# A nanobody against the divalent-cation tolerance protein CutA

Target, CutA from Pseudomonadota: MAVIAVLTNLPDSETAFNLAREVVHLRLAACANVLAPATSFYRWEGREEQATEVPVLIKSTPECYVRLESAIRKLHPYSLPEIIAWPLEGSPAYLRWVEQECQPEGAAVPKP

Starting nanobody, numbered sequentially along its chain: EVQLVESGGGLVQAGGSLRLSCVASGITDSIEYAAWYRQPPGNERDWVATIISKYLFEADSVKGRFTVSRDNAKNTLYLQMNSLEPEDTATYYCWDTEREIWGQGTLVTVSS

Predicted complex (target, then binder):
């Protein structure tokens, strides 16, 4: 039994809410938390830049990950969206709930 | 142009072992986000394993028997398959999650 967190940053709340709602609706995630806005600092094409972004923290499974990432890429307005993931530890009851709510067949893997 | 080529499939007796390879060519980065899937004859594609950078996850149905590994110097993913059963008969595919491409597949047949 394994659960993962996936974090992505959206440019505004409307985009973040839409993404969070959709990945839960598709059952590619059990939960998606839209967090408080963050200030992101980064380098891009040789320049230091700053932006306000809205983080979305997603609880999902390794089985769903391919479909989840594909869904995020489709819903994300950036050409290079931040999509990072790591394994979670936590209460067994919560982790079982996450696993039960995620249904990878709810979204297709792209066919060859 | 990026291409994935699976190899190492074949006919094996139940209880045997095989090691599948997925070789990536045409990439400038390591293959770090990937998955293994399998498609049994006449059935839909099933999830076998997910690779999220250093984190490796195998499906419960193959956990303890299959092990995923990677050789970054060769841009190669491996699926070590031990204690094979007739139910493991399938075409095995690798998927590059970041670039969203499939390999062509390699057939594994496990006889009783």
């Amino acid at each position: 039994m394994a659960v993962i967190a996936v974090l992505t940053n959206l440019p505004d709340s409307e985009t973040a809410f839409n993404l969070a709602r959709e990945v839960v609706h598709l059952r590619l995630a059990a939960c998606a938390n839209v967090l408080a806005p963050a200030t992101s600092f980064y380098r891009w094409e040789g320049r230091e830049e700053q932006a306000t972004e809205v983080p979305v923290l997603i609880k999902s499974t390794p089985e769903c990950y391919v479909r989840l990432e594909s869904a995020i890429r489709k819903l994300h307005p950036y050409s290079l969206p931040e999509i990072i993931a790591w394994p979670l530890e936590g209460s067994p009851a919560y982790l079982r709930w996450v696993e039960q709510e995620c249904q990878p067949e709810g979204a297709a893997v792209p066919k060859p | 142009e990026v291409q994935l080529v699976e190899s190492g499939g074949g006919l094996v007796q139940a209880g045997g072992s095989l090691r599948l390879s997925c070789v990536a060519s045409g990439i400038t980065d390591s293959i770090e986000y990937a998955a293994w899937y399998r498609q049994p004859p006449g059935n839909e594609r099933d999830w076998v394993a997910t690779i999220i950078s250093k984190y490796l996850f195998e499906a419960d149905s193959v956990k303890g028997r299959f092990t995923v590994s990677r050789d970054n110097a060769k841009n190669t993913l491996y699926l070590q398959m031990n204690s094979l059963e007739p139910e493991d008969t399938a075409t095995y595919y690798c998927w590059d999650t970041e670039r969203e491409i499939w390999g062509q597949g390699t057939l594994v047949t496990v006889s009783s």

All structures and effects here are computed, so each verdict reflects a prediction and not an experiment.

## CDR2 and the target's strands

Q: How does Y55F+F57L+E98I compare with the starting design, the first baseline?

A: It is predicted to bind far more weakly. In the baseline, the binder's CDR2 residue Y55 rests on target W86 and P87, and F57 lies against target A2, I4, P62 and P87. E98, in CDR3, only grazes target E69 and R73. The variant gives up a hydroxyl, an aromatic ring and a charge, and no reliable binding mode emerges. Any of these losses could be responsible.

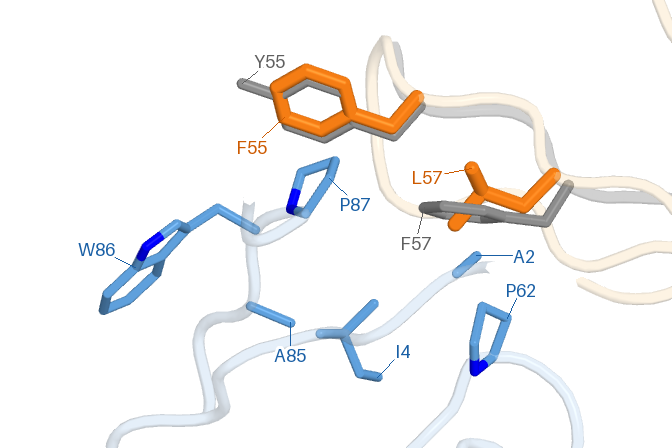
F57L and Y55F near target A2, I4, P62, W86 and P87, with old side chains in gray, new ones in orange and target residues in blue. These views use one predicted model apiece and draw its polar contacts as dashes; only those that persist from model to model count as bonds in the text.

Q: What does Y55R do on its own?

A: The predicted effect is strongly negative. The tyrosine's contacts with target W86 and P87 give way to an uncertain placement of the whole binder. This patch is largely nonpolar, so it probably offers too little compensation for holding a charged arginine.

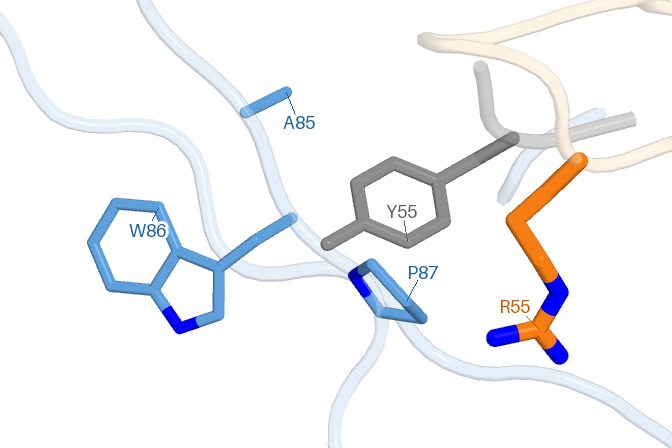
Y55R beside target A85, W86 and P87.

Q: And A35F+I52M+F57L?

A: This variant underperforms badly in silico, with no dependable pose. The binder's A35, in CDR1, just reaches target V66, while I52, in CDR2, sits against target Y65 and A85. A phenylalanine may not fit where the alanine was, but the variant also replaces a branched side chain with a flexible one and removes the F57 ring, so the cause stays open.

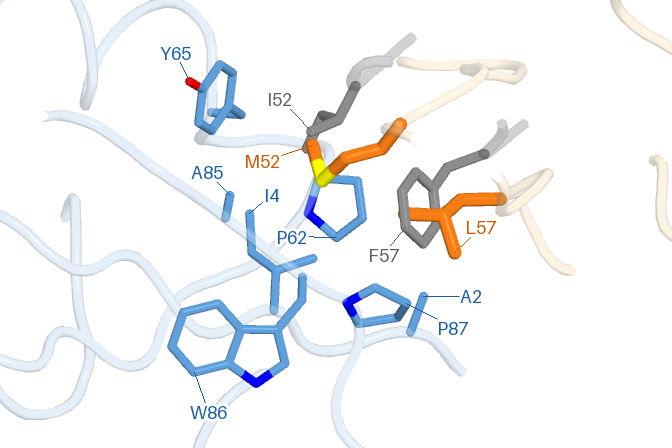
F57L and I52M among target A2, I4, P62, Y65, A85 and P87.

Q: How does F57I+W95L+E98Y fare?

A: It is predicted to destabilize the complex severely, and its position on the target is unresolved. Two binder aromatics shrink together: F57, over the patch around target I4, and W95 in CDR3, which touches target V66 and P110. Smaller side chains may cover these surfaces poorly, although the new tyrosine at peripheral position 98 could also contribute.

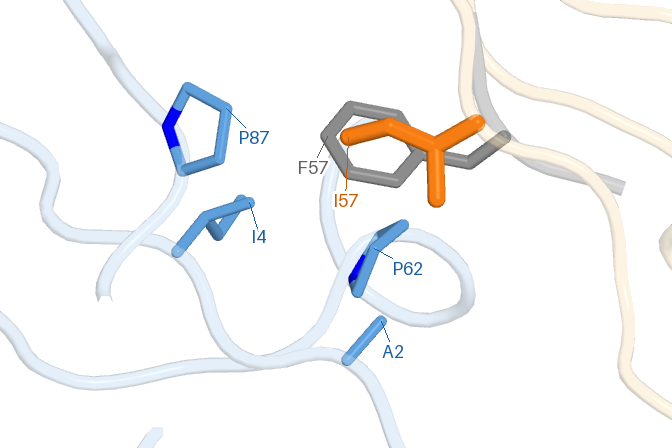
F57I facing target A2, I4, P62 and P87.

## CDR1 and CDR2 beside the target's helix

Q: What follows from Y33N?

A: The variant is predicted to bind far more tightly, and it becomes the baseline. The binder's Y33, in CDR1, lies against target Y65, whereas the asparagine only brushes Y65 and E69. Reduced contact does not itself explain the gain. One possibility is that the bulky ring crowds this helix, and that a short polar side chain lets the rest of the binder settle.

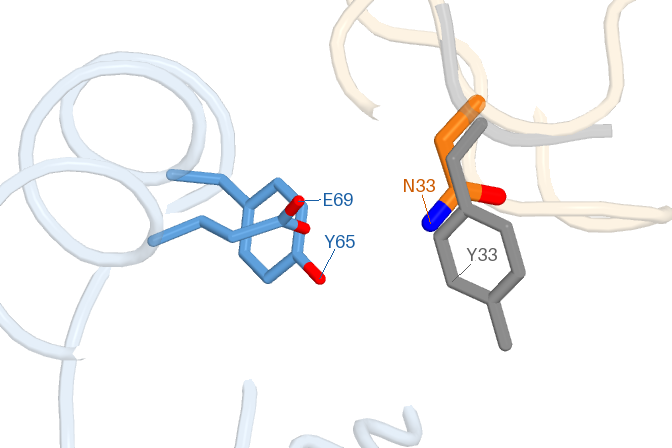
Y33N next to target Y65 and E69.

Q: With N33 in place, what does T50W bring?

A: It is predicted to be highly deleterious. The binder's T50, in CDR2, hydrogen-bonds to the backbone of target P62 and nestles against P62 and Y65. With tryptophan, no convincing complex forms in the model. The large ring probably lacks room, and it cannot reproduce the geometry of the threonine hydroxyl.

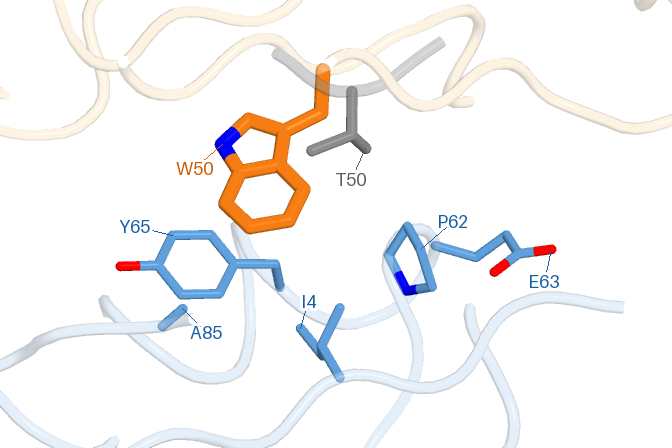
T50W among target I4, P62, E63, Y65 and A85.

Q: What happens with I52G?

A: Predicted binding is much weaker, and the binder has no well-defined placement. Its isoleucine supplies a nonpolar surface against target Y65 and A85. Glycine removes that surface and loosens the backbone, and either effect could unsettle CDR2.

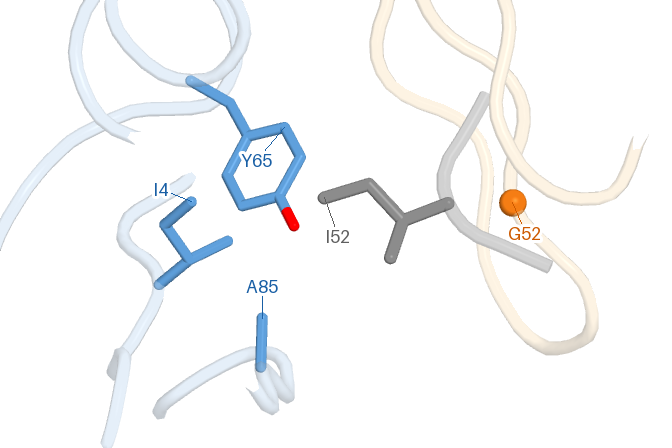
I52G near target I4, Y65 and A85, with the variant laid onto the earlier design's pose.

Q: Where does Y55M leave the design?

A: It is predicted to be neutral, so the baseline stands. The binder's Y55 touches only target P87 in this baseline, and methionine spreads across A85, W86 and P87. Elsewhere, binder N33 gains a hydrogen bond to target E69 and binder R45 and Y93 reach target P112, while binder Y37 and I52 lose target V109 and A85, respectively. Together with the arginine result, this suggests that position 55 suits an uncharged, hydrophobic side chain but needs no ring.

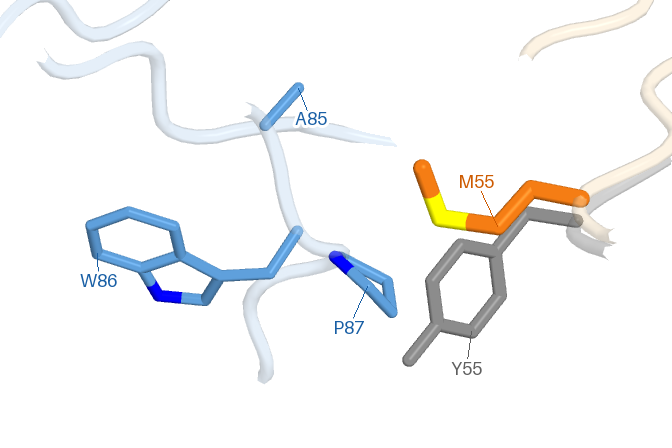
Y55M against target A85, W86 and P87.

## The CDRs around target P62 to S70

Q: What is the effect of S53N+Y55M+T97P?

A: The variant outperforms the baseline in silico, and all three substitutions are carried forward. Binder position 53 has no steady target contact before or after, and position 55 stays on target P87. In CDR3, T97 touches only target E69, whereas proline meets V66, E69 and S70.

The pose shifts as well. Binder N33 now leans on target Y65 and hydrogen-bonds to E69, and binder A35 settles on target V66, though Y37, T50 and I52 of the binder each give up a contact. A rigid proline fitting against the helix is a plausible cause, but this combination does not isolate it.

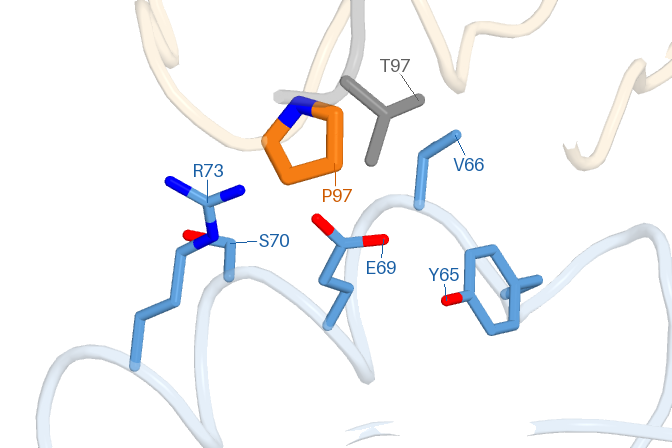
T97P along target Y65, V66, E69, S70 and R73.

Q: How does N33Q+A34P+P97R compare with this baseline?

A: The predicted effect is sharply negative, and no trustworthy pose remains. The binder's N33 hydrogen-bonds to target Y65 and E69, and a longer glutamine may overshoot them. Proline could distort the backbone at binder position 34, which is in marginal contact with target V66, and arginine removes the P97 ring from the helix. Their shares cannot be separated.

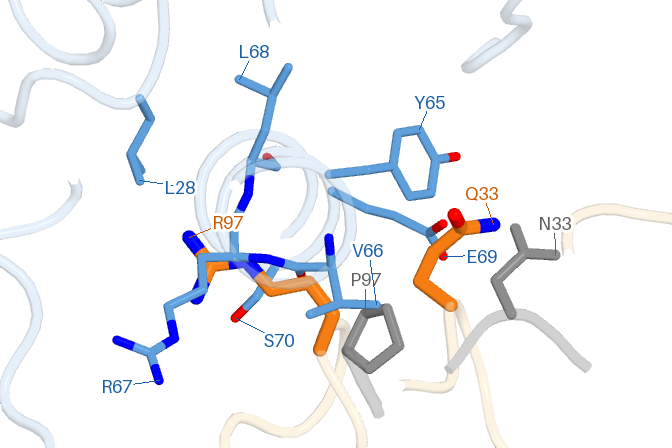
P97R and N33Q near target Y65, V66, E69 and S70, with the variant laid onto the earlier design's pose.

Q: What about A34R+F57M+W95Y?

A: It is predicted to destabilize the complex greatly, leaving the binding mode undetermined. In the baseline, binder F57 covers target A2, I4 and P62, and binder W95 covers target V66, R67 and S70. Both are replaced, while a long charged residue takes the place of the small A34 near target V66. Lost packing and crowding are both reasonable suspects.

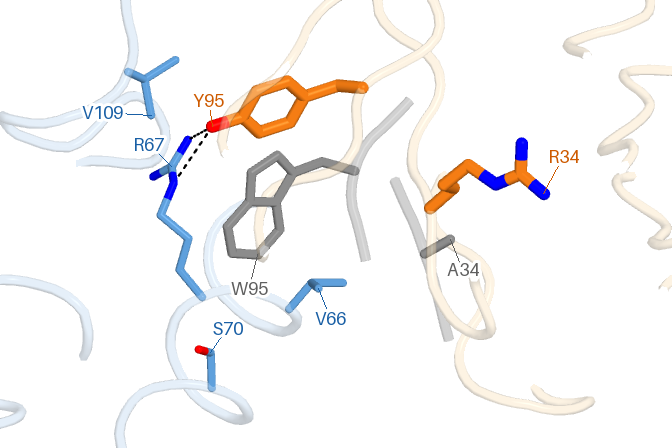
W95Y and A34R near target V66, R67, S70 and V109.

Q: What does T50I change?

A: It underperforms by a wide margin in silico. Isoleucine still touches target P62 and adds E63, but it has no hydroxyl to bond with the P62 backbone. Binder N33 also loses its hydrogen bond to target Y65, and binder A35 leaves target V66. New contacts, from binder M55 to target A85 and W86 and from binder D60 to the backbone of target M1, do not make up the difference. As with tryptophan, the likely lesson is that this site needs a small hydrogen-bond donor.

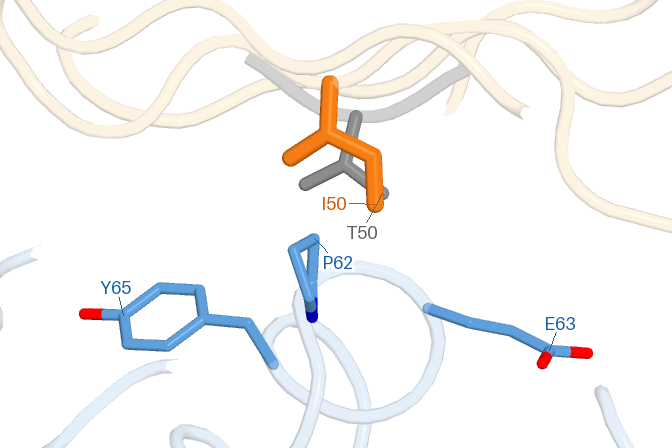
T50I beside target P62, E63 and Y65.

Q: How does I52F+F57K+P97V turn out?

A: Far weaker binding is predicted, with no credible docking arrangement. The variant enlarges the binder residue on target Y65, puts a charge on the nonpolar patch of target A2, I4 and P62, and removes the proline against target V66, E69 and S70. The lysine looks chemically ill-suited, but it is not tested alone.

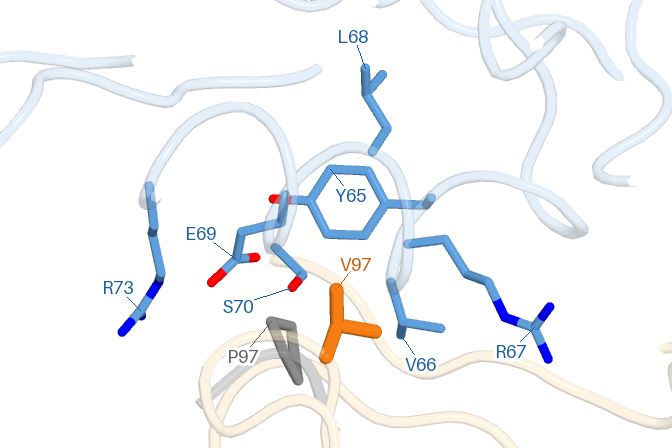
P97V by target V66, E69, S70 and R73, with the variant laid onto the earlier design's pose.

## The rim of the interface

Q: What comes of S30G?

A: It is predicted to be deleterious. Neither serine nor glycine at this CDR1 position holds a steady target contact, so direct interactions do not explain the result. Elsewhere, binder T50 trades packing on target P62 for Y65, binder P97 slips off target S70, and binder E100 reaches target K74. A more flexible CDR1 might account for these shifts.

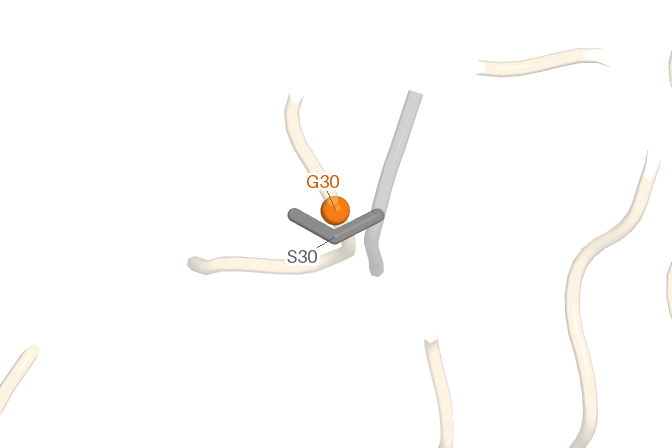
S30G, with no target residue close enough to be drawn.

Q: And K54R?

A: The predicted effect is negligible, and the baseline keeps its lysine. Both side chains are long and positive, and neither engages the target consistently from this CDR2 position, which is in keeping with so little change.

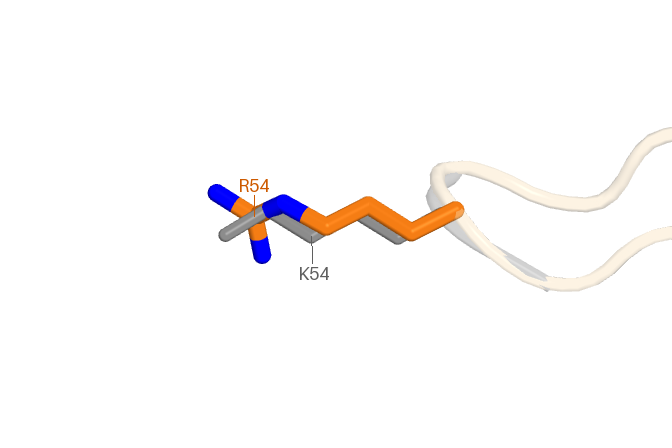
K54R, with no target residue near enough to be shown.

Q: What does I101Y do?

A: It is predicted to stabilize the complex, and it joins the baseline. Neither residue at this CDR3 position makes a lasting target contact, so the benefit appears indirect. The binder's framework residue R45 moves away from the like-charged target R67 and forms a salt bridge with target E105. Binder W102 also meets target E105, and the backbone of binder P97 gains a hydrogen bond to target S70. These gains may outweigh the contacts lost between binder Y93 and target P112 and between binder W95 and target V66.

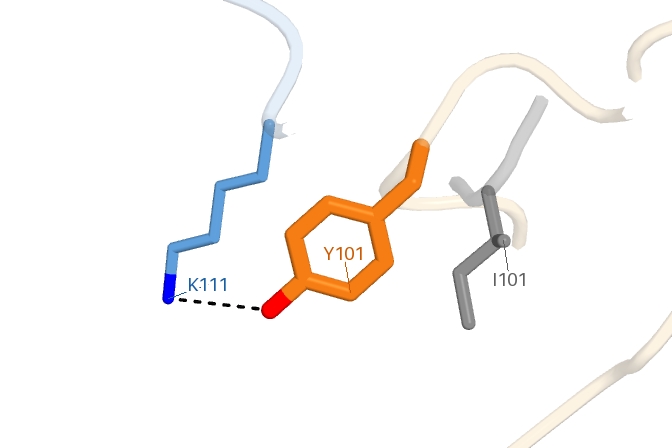
I101Y near target K111, with the old binder laid onto the new pose.

## CDR3 against the target's helix

Q: What is the result of P97G?

A: The variant is predicted to bind much more weakly. Glycine keeps the backbone hydrogen bond to target S70 but loses the proline's packing on V66, E69 and S70. Binder W102 also moves from target E105 to V109. The hydrogen bond alone seems insufficient, and the ring probably contributes both surface and stiffness.

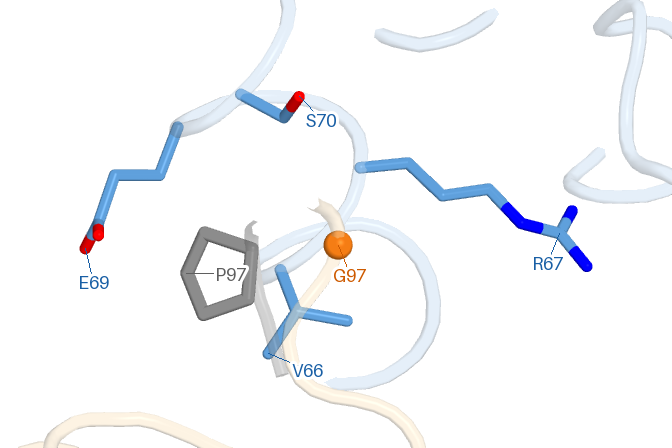
P97G opposite target V66, R67, E69 and S70.

Q: How does A35V+I52K+P97I fare?

A: The predicted effect is heavily negative, and the binder finds no reliable position. Three baseline contacts are altered together: binder A35 on target V66, binder I52 on target Y65, and binder P97 along target V66, E69 and S70. Added bulk, a charge at a nonpolar contact and a freer CDR3 backbone could each play a part.

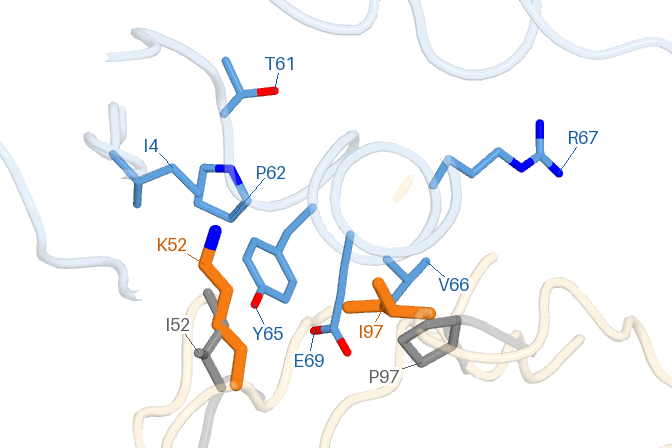
P97I and I52K near target P62, Y65, V66 and E69, with the variant laid onto the earlier design's pose.

Q: What does P97R do by itself?

A: It underperforms in silico, though less severely than glycine. Arginine keeps the backbone bond to target S70 and forms a salt bridge with E69, but it also lies against the positive R73. Position 97 no longer packs on target V66, which binder A35 also leaves and binder W95 regains, and binder E32 comes near the like-charged target E69. The salt bridge apparently cannot repay the repulsion and the loss of proline's close fit.

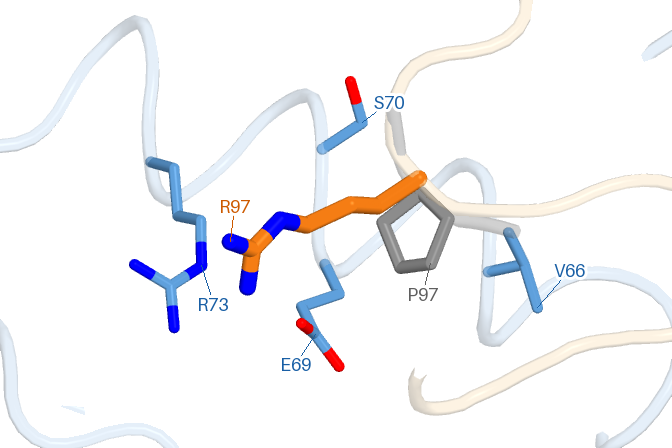
P97R among target V66, E69, S70 and R73.

## The interface as a whole

The best design carries Y33N+S53N+Y55M+T97P+I101Y. It has a confidently modelled interface and is predicted to bind far more tightly than the starting nanobody.

Its sequence: EVQLVESGGGLVQAGGSLRLSCVASGITDSIENAAWYRQPPGNERDWVATIINKMLFEADSVKGRFTVSRDNAKNTLYLQMNSLEPEDTATYYCWDPEREYWGQGTLVTVSS

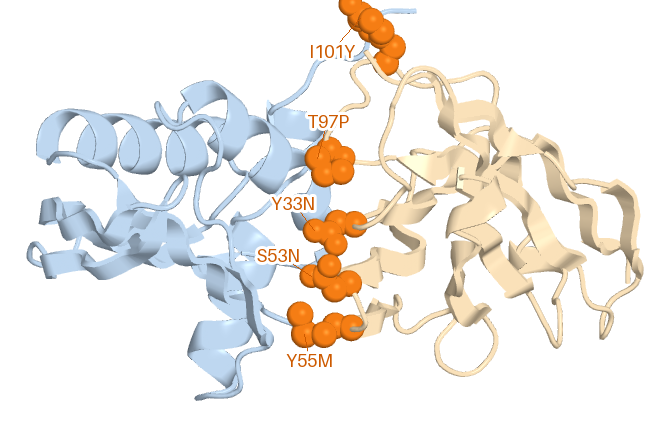
The whole final complex, with the target in pale blue, the binder in pale orange and the side chains that differ from the start as orange spheres.

The predictions favor compact side chains along the target's stretch from P62 to S70. On the binder, that means threonine at 50 to bond with the target's P62 backbone, asparagine at 33 beside target Y65 and E69, isoleucine at 52 on target Y65, and proline at 97 against target V66, E69 and S70.

Over the target's strands, they favor hydrophobic cover: methionine or tyrosine at binder position 55 on target P87, and F57 on target A2, I4 and P62. Every variant that replaces binder F57, W95 or A35 does much worse in silico, but always alongside other substitutions, so keeping them is a precaution.

The framework contributes too, with binder W47 on target P62 and E63, binder Y37 bonded to the target's E63 backbone, and binder R45 and W102 at target E105. Away from direct contact, tyrosine is preferred to isoleucine at binder position 101.

The predictions argue against arginine at binder positions 55 and 97, large or purely nonpolar residues at 50, and glycine at 30, 52 or 97.